# Substitutions in an antibody Fv against a non-cytoplasmic protein

Target, a non-cytoplasmic protein: MNYRDFITDCISGGYNVHISVTEKRVHIISEMTSASYPKKEINLDELQAYVYYMNNFGSQITTEGL

Starting Fv, numbered sequentially along each chain: VH: QVQLKESGPGLVAPSQSLSITCTVSGFSLTDYNVHWVRQPPGKGLEWLGVITKKFLIVYNSALMSRVSISKDNSKSQVFLKMKSLQTDDTAMYYCARRDVDFLGGEVKDFYWGQGTSVTVSS VL: QAVVTQESALTTSPGETVTLTCRSSTGALTKGYLANWVQEKPDHLFTGLIGGTNKRFPGVPARFSGSLIGDKAALTITGAQTEDEAIYFCALSNYFQMVFGGGTKLTVL

The two are predicted to dock like this:
């Protein structure tokens, strides 16, 4: 699986994140944090971990409204 | 020996930008995540963000519109930039190295820099 | 927004055992977040003490211990010393994020 497939799964899978892609970077925005990754340096394991922590643990710290 | 040292401008005018450099020694930035934390006078600590060993940057969402973190592994330097400073951005600014197992959660160490004072004043 | 709550101040005496506590309003400690303890001494000298809720970092004196007591993380100093007078911050963390408490000022008289 490459990061583009992972990003597509995030969009279609109902994860609690917003994804924005620019020419050089991928941005992932959650309720308590935002993440930014240069496309040429993407490590899929770190990207997956970020989504995991923000969906399973970050949302439990997050309250109504950012 | 593991060391982190922050270097910043000291005094900054309101509405201007802040740049702080964290210079590390005794370890490689390819092996460790580096965090930025600040402490306003007489107050507690606020986490600003982290840059990982693999260039993932994670920001505190409350500050993400104003904060930028980057690094240069070859220079052993991590950079914090903040724009649109106001007087309540006056604080000690720290970089810190925290060694945590990926998904395992074991924390092995937590080294702090000495901090650099930033005063935002006219 | 999650709040990490600590006692604002505690007083102890040399040789006594004292326990500082740390709680999240959302119960994050029961949901996979881990507690870390950091000591602040004058002038702005920060030293990590405990991570992973109960693991002492290298070089930290054995009188410091960390534990989980119900929904709270605890830092216990067994046989407090005058040099332990400091501010102690709890941080709840995962691999990426940290959320700090307000800190506990410990006085040793």
């Amino acid at each position: 699986m490459n990061y583009r497939d992972f990003i597509t799964d995030c969009i279609s899978g109902g994860y609690n994140v917003h994804i924005s892609v620019t020419e050089k970077r991928v941005h992932i925005i959650s309720e308590m944090t935002s993440a930014s990754y240069p496309k040429k340096e993407i490590n899929l394991d770190e990207l997956q971990a970020y989504v995991y922590y923000m969906n399973n643990f970050g949302s439990q710290i997050t309250t109504e409204g950012l | 020996q593991v060391q982190l040292k922050e270097s910043g401008p000291g005094l900054v005018a309101p509405s201007q930008s802040l740049s702080i450099t964290c210079t590390v020694s005794g370890f490689s930035l390819t092996d460790y995540n580096v965090h930025w934390v600040r402490q306003p006078p007489g107050k507690g600590l606020e986490w600003l963000g982290v840059i990982t060993k693999k260039f993932l940057i994670v920001y505190n969402s409350a500050l993400m519109s104003r904060v930028s973190i980057s690094k240069d592994n070859s220079k052993s330097q991590v950079f914090l930039k903040m724009k649109s400073l106001q007087t309540d951005d006056t604080a000690m600014y720290y970089c810190a190295r925290r060694d945590v197992d990926f998904l395992g959660g074991e924390v092995k160490d937590f080294y702090w820099g000495q901090g650099t004072s930033v005063t935002v004043s006219s | 927004q999650a709040v990490v709550t600590q006692e604002s101040a505690l007083t102890t005496s040399p040789g006594e055992t004292v326990t500082l506590t740390c709680r999240s309003s959302t119960g994050a400690l029961t949901k996979g977040y881990l507690a870390n303890w950091v000591q602040e001494k004058p002038d702005h000298l920060f030293t990590g003490l405990i991570g992973g809720t109960n693991k002492r970092f290298p070089g930290v004196p054995a009188r410091f211990s960390g534990s989980l007591i119900g929904d709270k993380a605890a830092l216990t100093i067994t046989g407090a010393q005058t040099e332990d007078e400091a501010i102690y911050f709890c941080a709840l963390s995962n691999y990426f994020q940290m959320v700090f408490g307000g800190g506990t000022k410990l006085t040793v008289l």

All structures and outcomes here come from computation, and none has been measured experimentally.

## Variant 1: heavy K54->H

Heavy K54, in CDR-H2, lies against target N43 and E46 and hydrogen-bonds through its backbone to target Y37. Histidine is computed to be strongly unfavorable. No reliable binding pose emerges, so the cause is uncertain, but a rigid ring may fit this site poorly.

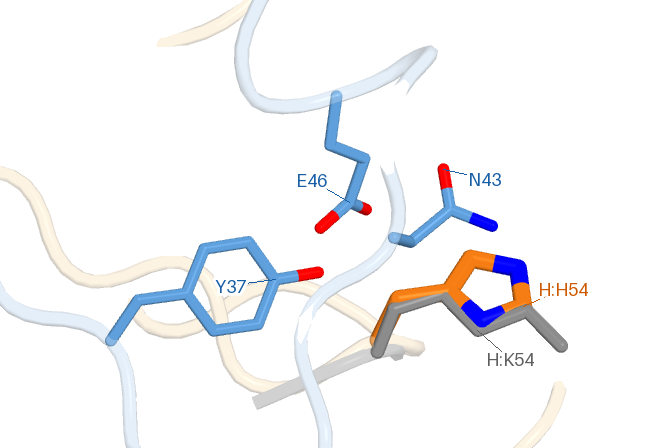
Heavy K54->H beside target Y37, N43 and E46, with the old side chain gray, the new one orange and target residues blue. Throughout, dashed lines are the polar contacts of just the one model drawn; a bond that most other predictions lack is treated as absent in the text.

## Variant 2: heavy V58->Y

Heavy V58, in CDR-H2, rests on target T33 and Y50. Tyrosine brings a large predicted loss. The complex cannot be modelled with confidence, possibly because the ring overfills a space suited to valine.

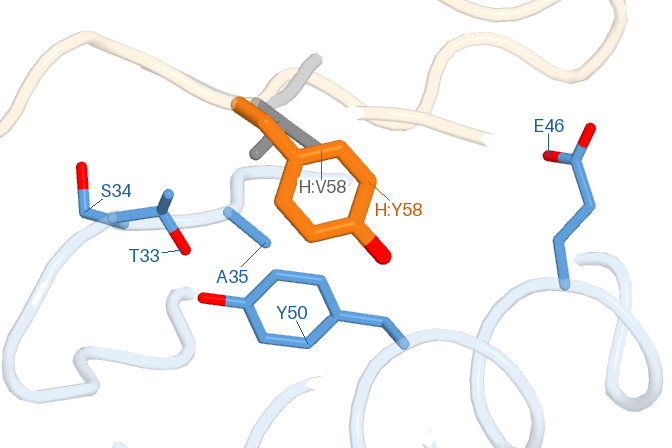
Heavy V58->Y with target T33, S34, A35, E46 and Y50.

## Variant 3: light Y33->L and light Y95->F

Light Y33, in CDR-L1, contacts target F57 and I61 and hydrogen-bonds to the F57 backbone. Light Y95, in CDR-L3, touches target Y53. The pair is strongly disfavored by the calculation and yields no dependable pose. Leucine may cover the hydrophobic patch less well than a ring, but the two effects cannot be separated.

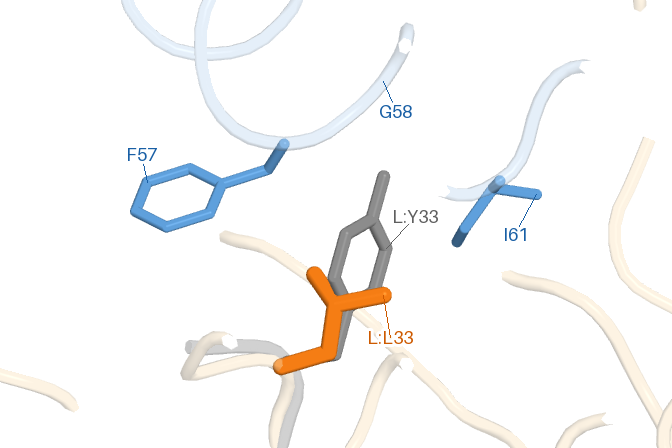
Light Y33->L near target F57, G58 and I61.

## Variant 4: heavy L56->S

Heavy L56, in CDR-H2, sits against target Y37 and E46. With serine, predicted affinity falls sharply, and the binding mode is unresolved. A small polar side chain probably cannot replace the nonpolar surface that leucine buries.

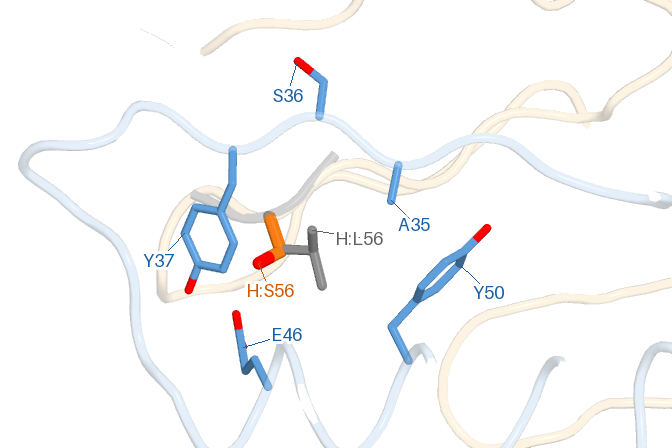
Heavy L56->S among target A35, S36, Y37, E46 and Y50.

## Variant 5: heavy K54->D

Aspartate replaces the lysine next to target Y37, N43 and E46. The result is a large predicted loss, with no trustworthy pose. Repulsion between the new carboxylate and target E46 is a plausible cause.

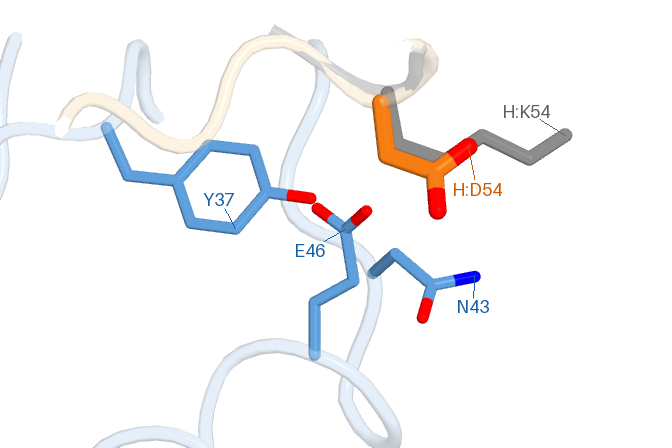
Heavy K54->D with target Y37, N43 and E46.

## Variant 6: heavy L103->I

Heavy L103, in CDR-H3, only grazes target Y53. Isoleucine leaves predicted affinity about level. It reaches target T63, and light Q1 now touches target M32, but these contacts apparently add little. The starting Fv remains the best design so far.

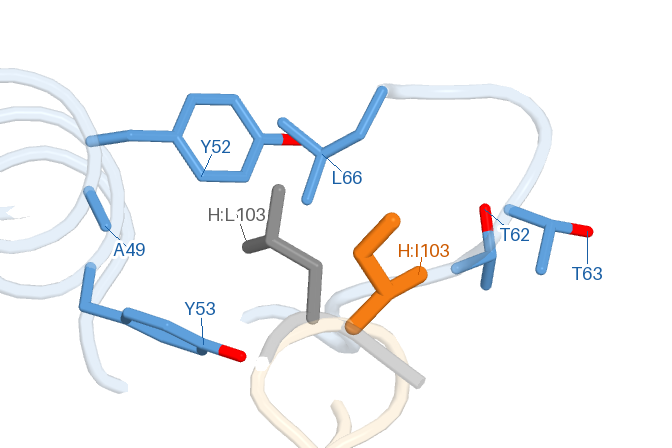
Heavy L103->I near target Y52, Y53, T62 and T63.

## Variant 7: light Q97->M

Light Q97, in CDR-L3, contacts target T33. Methionine is computed to be strongly favorable and is carried forward in the best design so far. It keeps the contact with target T33 and adds target M32 and M54, while light F96 also reaches M54. A flexible nonpolar side chain probably suits this methionine-lined patch better than an amide, which is costly to take out of water.

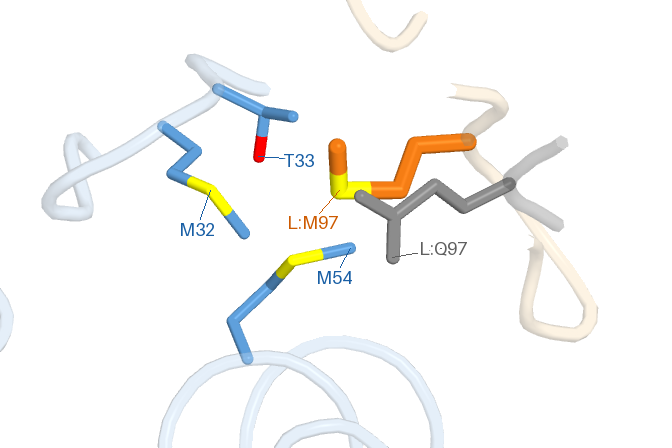
Light Q97->M with target M32, T33 and M54.

## Variant 8: light N94->F

Light N94, in CDR-L3, lies against target Y53. Predicted affinity falls steeply with phenylalanine. No convincing pose is found, and the larger side chain may crowd the loop against the target's helical face.

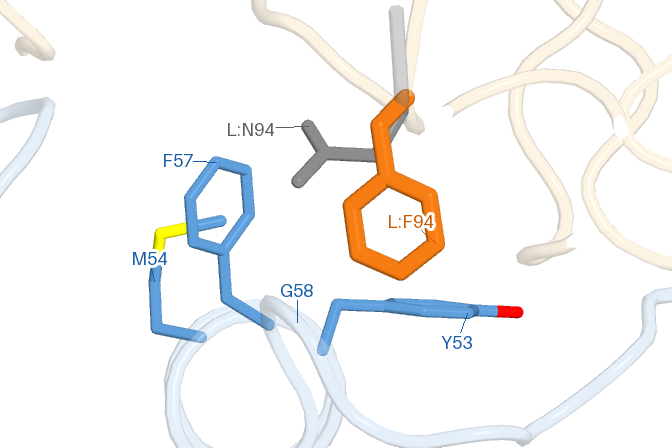
Light N94->F beside target Y53, M54, F57 and G58.

## Variant 9: light F96->I

Light F96, in CDR-L3, spans target A49, Y50, Y53 and M54. The calculation strongly disfavors isoleucine and cannot place the Fv reliably. A shorter, branched side chain likely fails to cover this aromatic stretch of helix as the flat ring does.

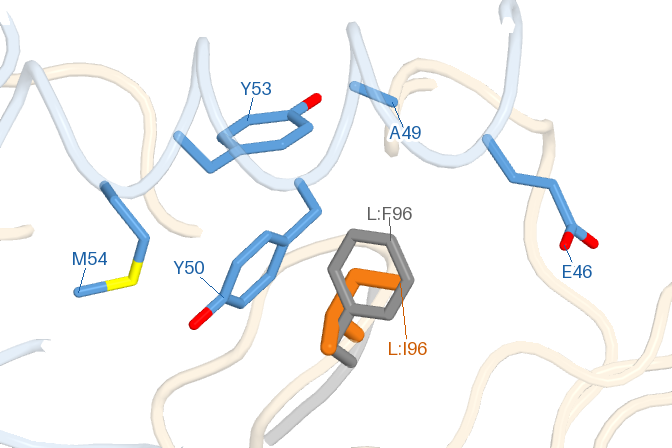
Light F96->I with target A49, Y50, Y53 and M54.

## Variant 10: heavy Y59->L and light F96->Y

Heavy Y59, in CDR-H2, pairs backbone to backbone with target S34, while light F96 covers target A49, Y50, Y53 and M54. Together the substitutions give a large predicted loss.

Heavy L59 keeps the backbone bond. Light Y96 trades target A49 for E46 and hydrogen-bonds to the E46 backbone, while heavy K54 loses its contact with that residue. Accommodating the hydroxyl may disturb local packing, though removing the ring at heavy 59 could also contribute.

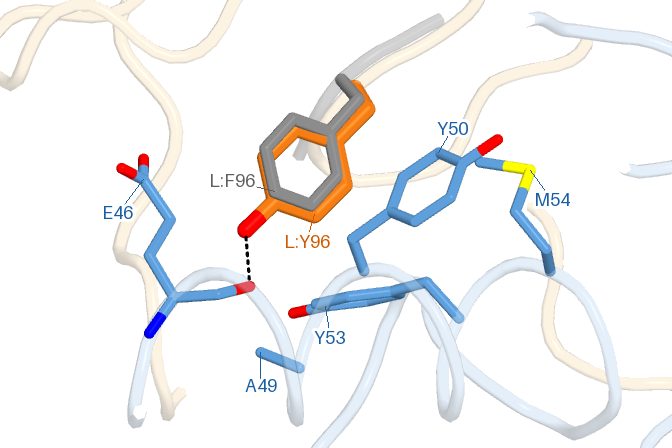
Light F96->Y with target E46, A49, Y50, Y53 and M54.

## Variant 11: heavy I57->W

Heavy I57, in CDR-H2, shares a backbone hydrogen bond with S36 on a target strand. Tryptophan is computed to be highly unfavorable. The pose becomes uncertain, perhaps because the bulky indole interferes with strand pairing.

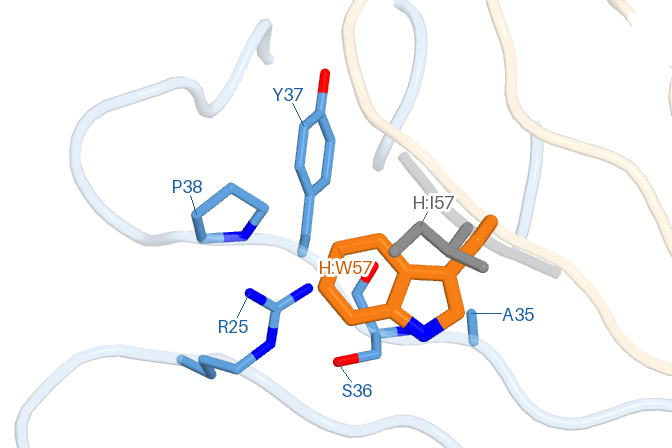
Heavy I57->W near target R25, A35, S36, Y37 and P38.

## Variant 12: heavy F102->V

Heavy F102, in CDR-H3, lies over target D45, E46 and A49, and its backbone hydrogen-bonds to target Y53. Predicted affinity falls with valine. The backbone bond survives, but the side-chain packing disappears, presumably because valine is too short. New interactions of light A2 with target F57 and light Y33 with the target Y53 backbone do not compensate.

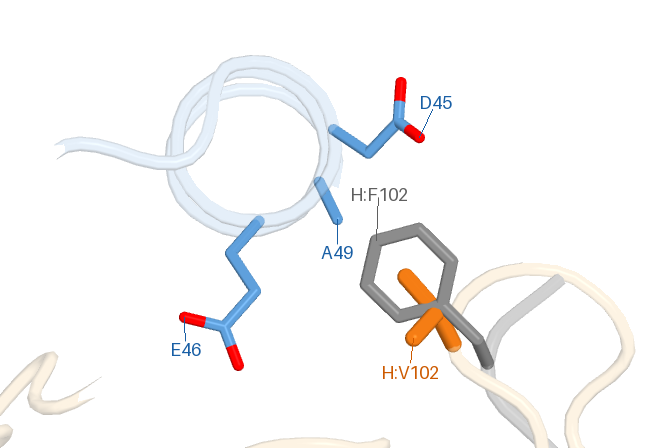
Heavy F102->V with target D45, E46 and A49.

## Variant 13: heavy I57->E and heavy G105->K

Heavy I57 pairs with the backbone of target S36, and heavy G105, in CDR-H3, just brushes target Y53. The combination is favored by the calculation, and both substitutions join light M97 in the best design so far.

Heavy E57 keeps the backbone bond, rests against target S36 and forms a salt bridge with target R25. Heavy K105 has no persistent target contact, although the backbone of nearby heavy L103 now hydrogen-bonds to target Y53. Charge pairing and a shift in CDR-H3 could each help, and neither substitution is tested alone.

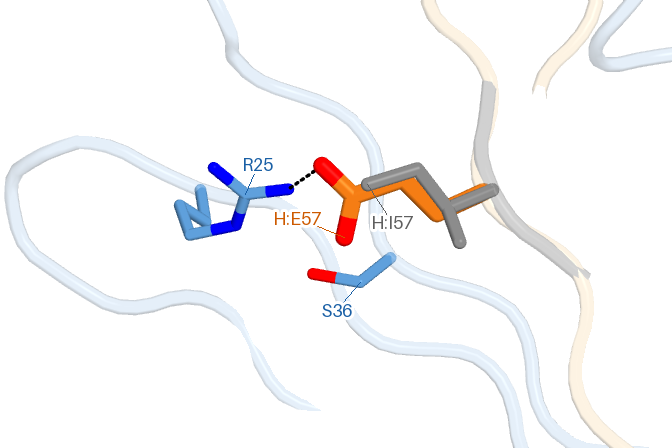
Heavy I57->E with target R25 and S36.

## Variant 14: heavy K54->N and light Y95->P

Heavy K54 contacts target N43 and E46 and bonds through its backbone to target Y37. Light Y95 at this stage only skims target E46 and Y53. Predicted affinity rises, and both substitutions are carried forward.

Heavy N54 lacks that backbone bond but touches target Y37, N43 and E46 and hydrogen-bonds to E46. Light P95 sits against target Y53. Heavy F55 gains contact with target P38, and light F96 exchanges target M54 for E46. A compact neutral amide may suit E46, and proline may stiffen CDR-L3, but their shares of the gain are unknown.

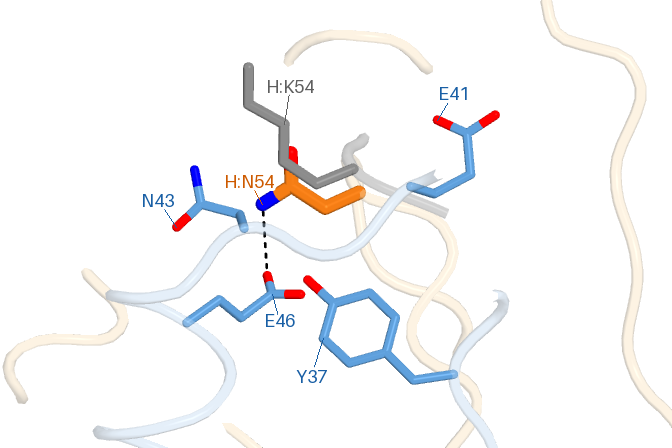
Heavy K54->N among target Y37, E41, N43 and E46.

## Variant 15: heavy F55->Y and heavy Y59->F

In CDR-H2, heavy F55 rests on target P38 and E41, and heavy Y59 pairs with the target S34 backbone. The double substitution is computed to be about neutral and is not kept. Both positions retain their contacts, suggesting that neither hydroxyl matters much or that their effects cancel.

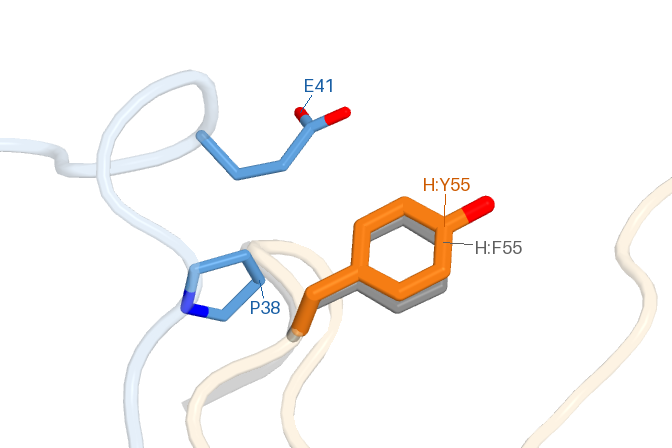
Heavy F55->Y with target P38 and E41.

## Variant 16: light Y33->F

In the best design so far, light Y33 lies against target F57 and I61. Phenylalanine makes no appreciable predicted difference, so tyrosine stays. The new ring touches target F57 but no longer I61, which suggests that the hydroxyl and the I61 contact are dispensable here.

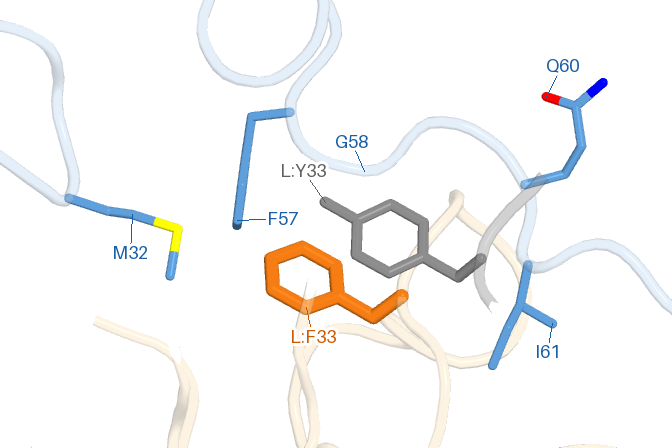
Light Y33->F near target F57, G58, Q60 and I61.

## Variant 17: heavy Y59->F

Heavy Y59, the backbone partner of target S34, now changes alone. Predicted affinity holds roughly steady, and the substitution is not adopted. The hydrogen bond persists, as expected for an interaction between main chains.

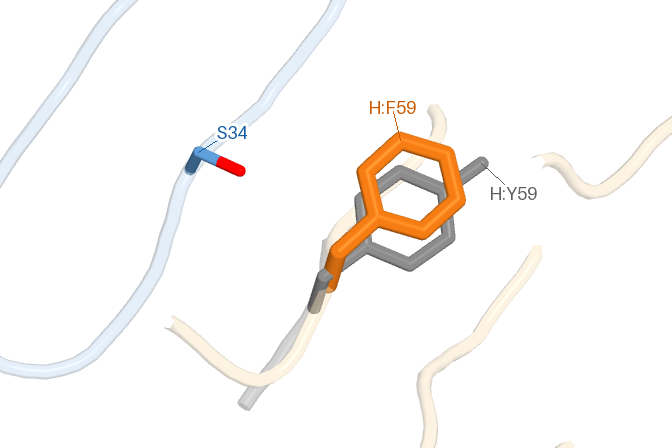
Heavy Y59->F beside target S34.

## Variant 18: heavy F55->Y

Heavy F55, against target P38 and E41, also changes alone. The calculation shows no clear preference, so phenylalanine stays. Tyrosine makes the same contacts, implying that the shared ring does the work.

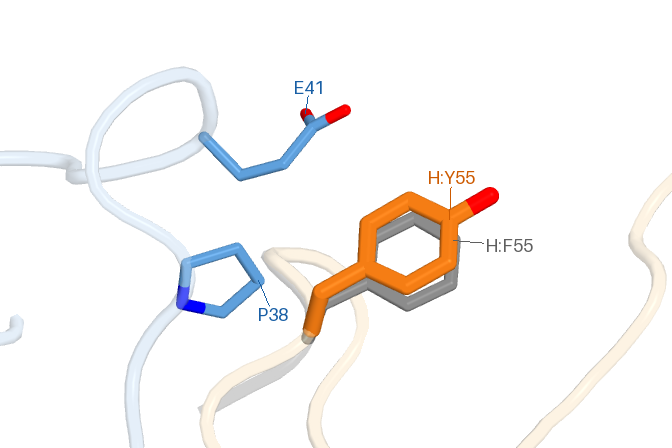
Heavy F55->Y next to target P38 and E41.

## Final design

The best design overall is variant 14, a large predicted gain over the start, with a confidently modelled interface. It carries heavy K54->N, I57->E and G105->K, and light Y95->P and Q97->M.

Final Fv: VH: QVQLKESGPGLVAPSQSLSITCTVSGFSLTDYNVHWVRQPPGKGLEWLGVITKNFLEVYNSALMSRVSISKDNSKSQVFLKMKSLQTDDTAMYYCARRDVDFLGKEVKDFYWGQGTSVTVSS VL: QAVVTQESALTTSPGETVTLTCRSSTGALTKGYLANWVQEKPDHLFTGLIGGTNKRFPGVPARFSGSLIGDKAALTITGAQTEDEAIYFCALSNPFMMVFGGGTKLTVL

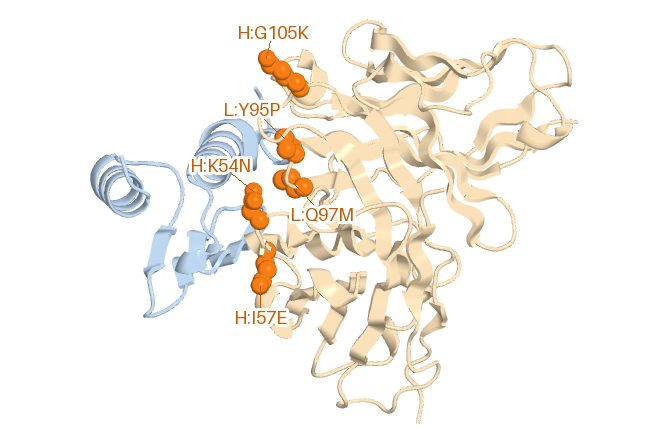
The whole final complex, with the target pale blue, the binder pale orange and side chains that differ from the start as orange spheres.

## What the predictions favor

On the target's helical face, the predictions favor nonpolar coverage. The clearest gain comes from methionine at light 97, against target M32, T33 and M54. Phenylalanine is preferred to smaller branched residues at light 96, by target Y50 and Y53, and at heavy 102, over target D45 and E46. Either tyrosine or phenylalanine serves at light 33, against target F57.

Along the target strand, heavy 57 and 59 pair with the backbone of target S36 and S34, supported by leucine at heavy 56 and a compact valine at heavy 58. Heavy 55 and 59 accept phenylalanine or tyrosine. Glutamate at heavy 57, facing target R25, and asparagine at heavy 54, facing target E46, are favored in combination with heavy K105 and light P95, respectively.

The predictions argue against large rings at heavy 57, heavy 58 and light 94, histidine or aspartate at heavy 54, and serine at heavy 56. They also disfavor two pairs that each replace a tyrosine with leucine: light L33 with light F95, and heavy L59 with light Y96.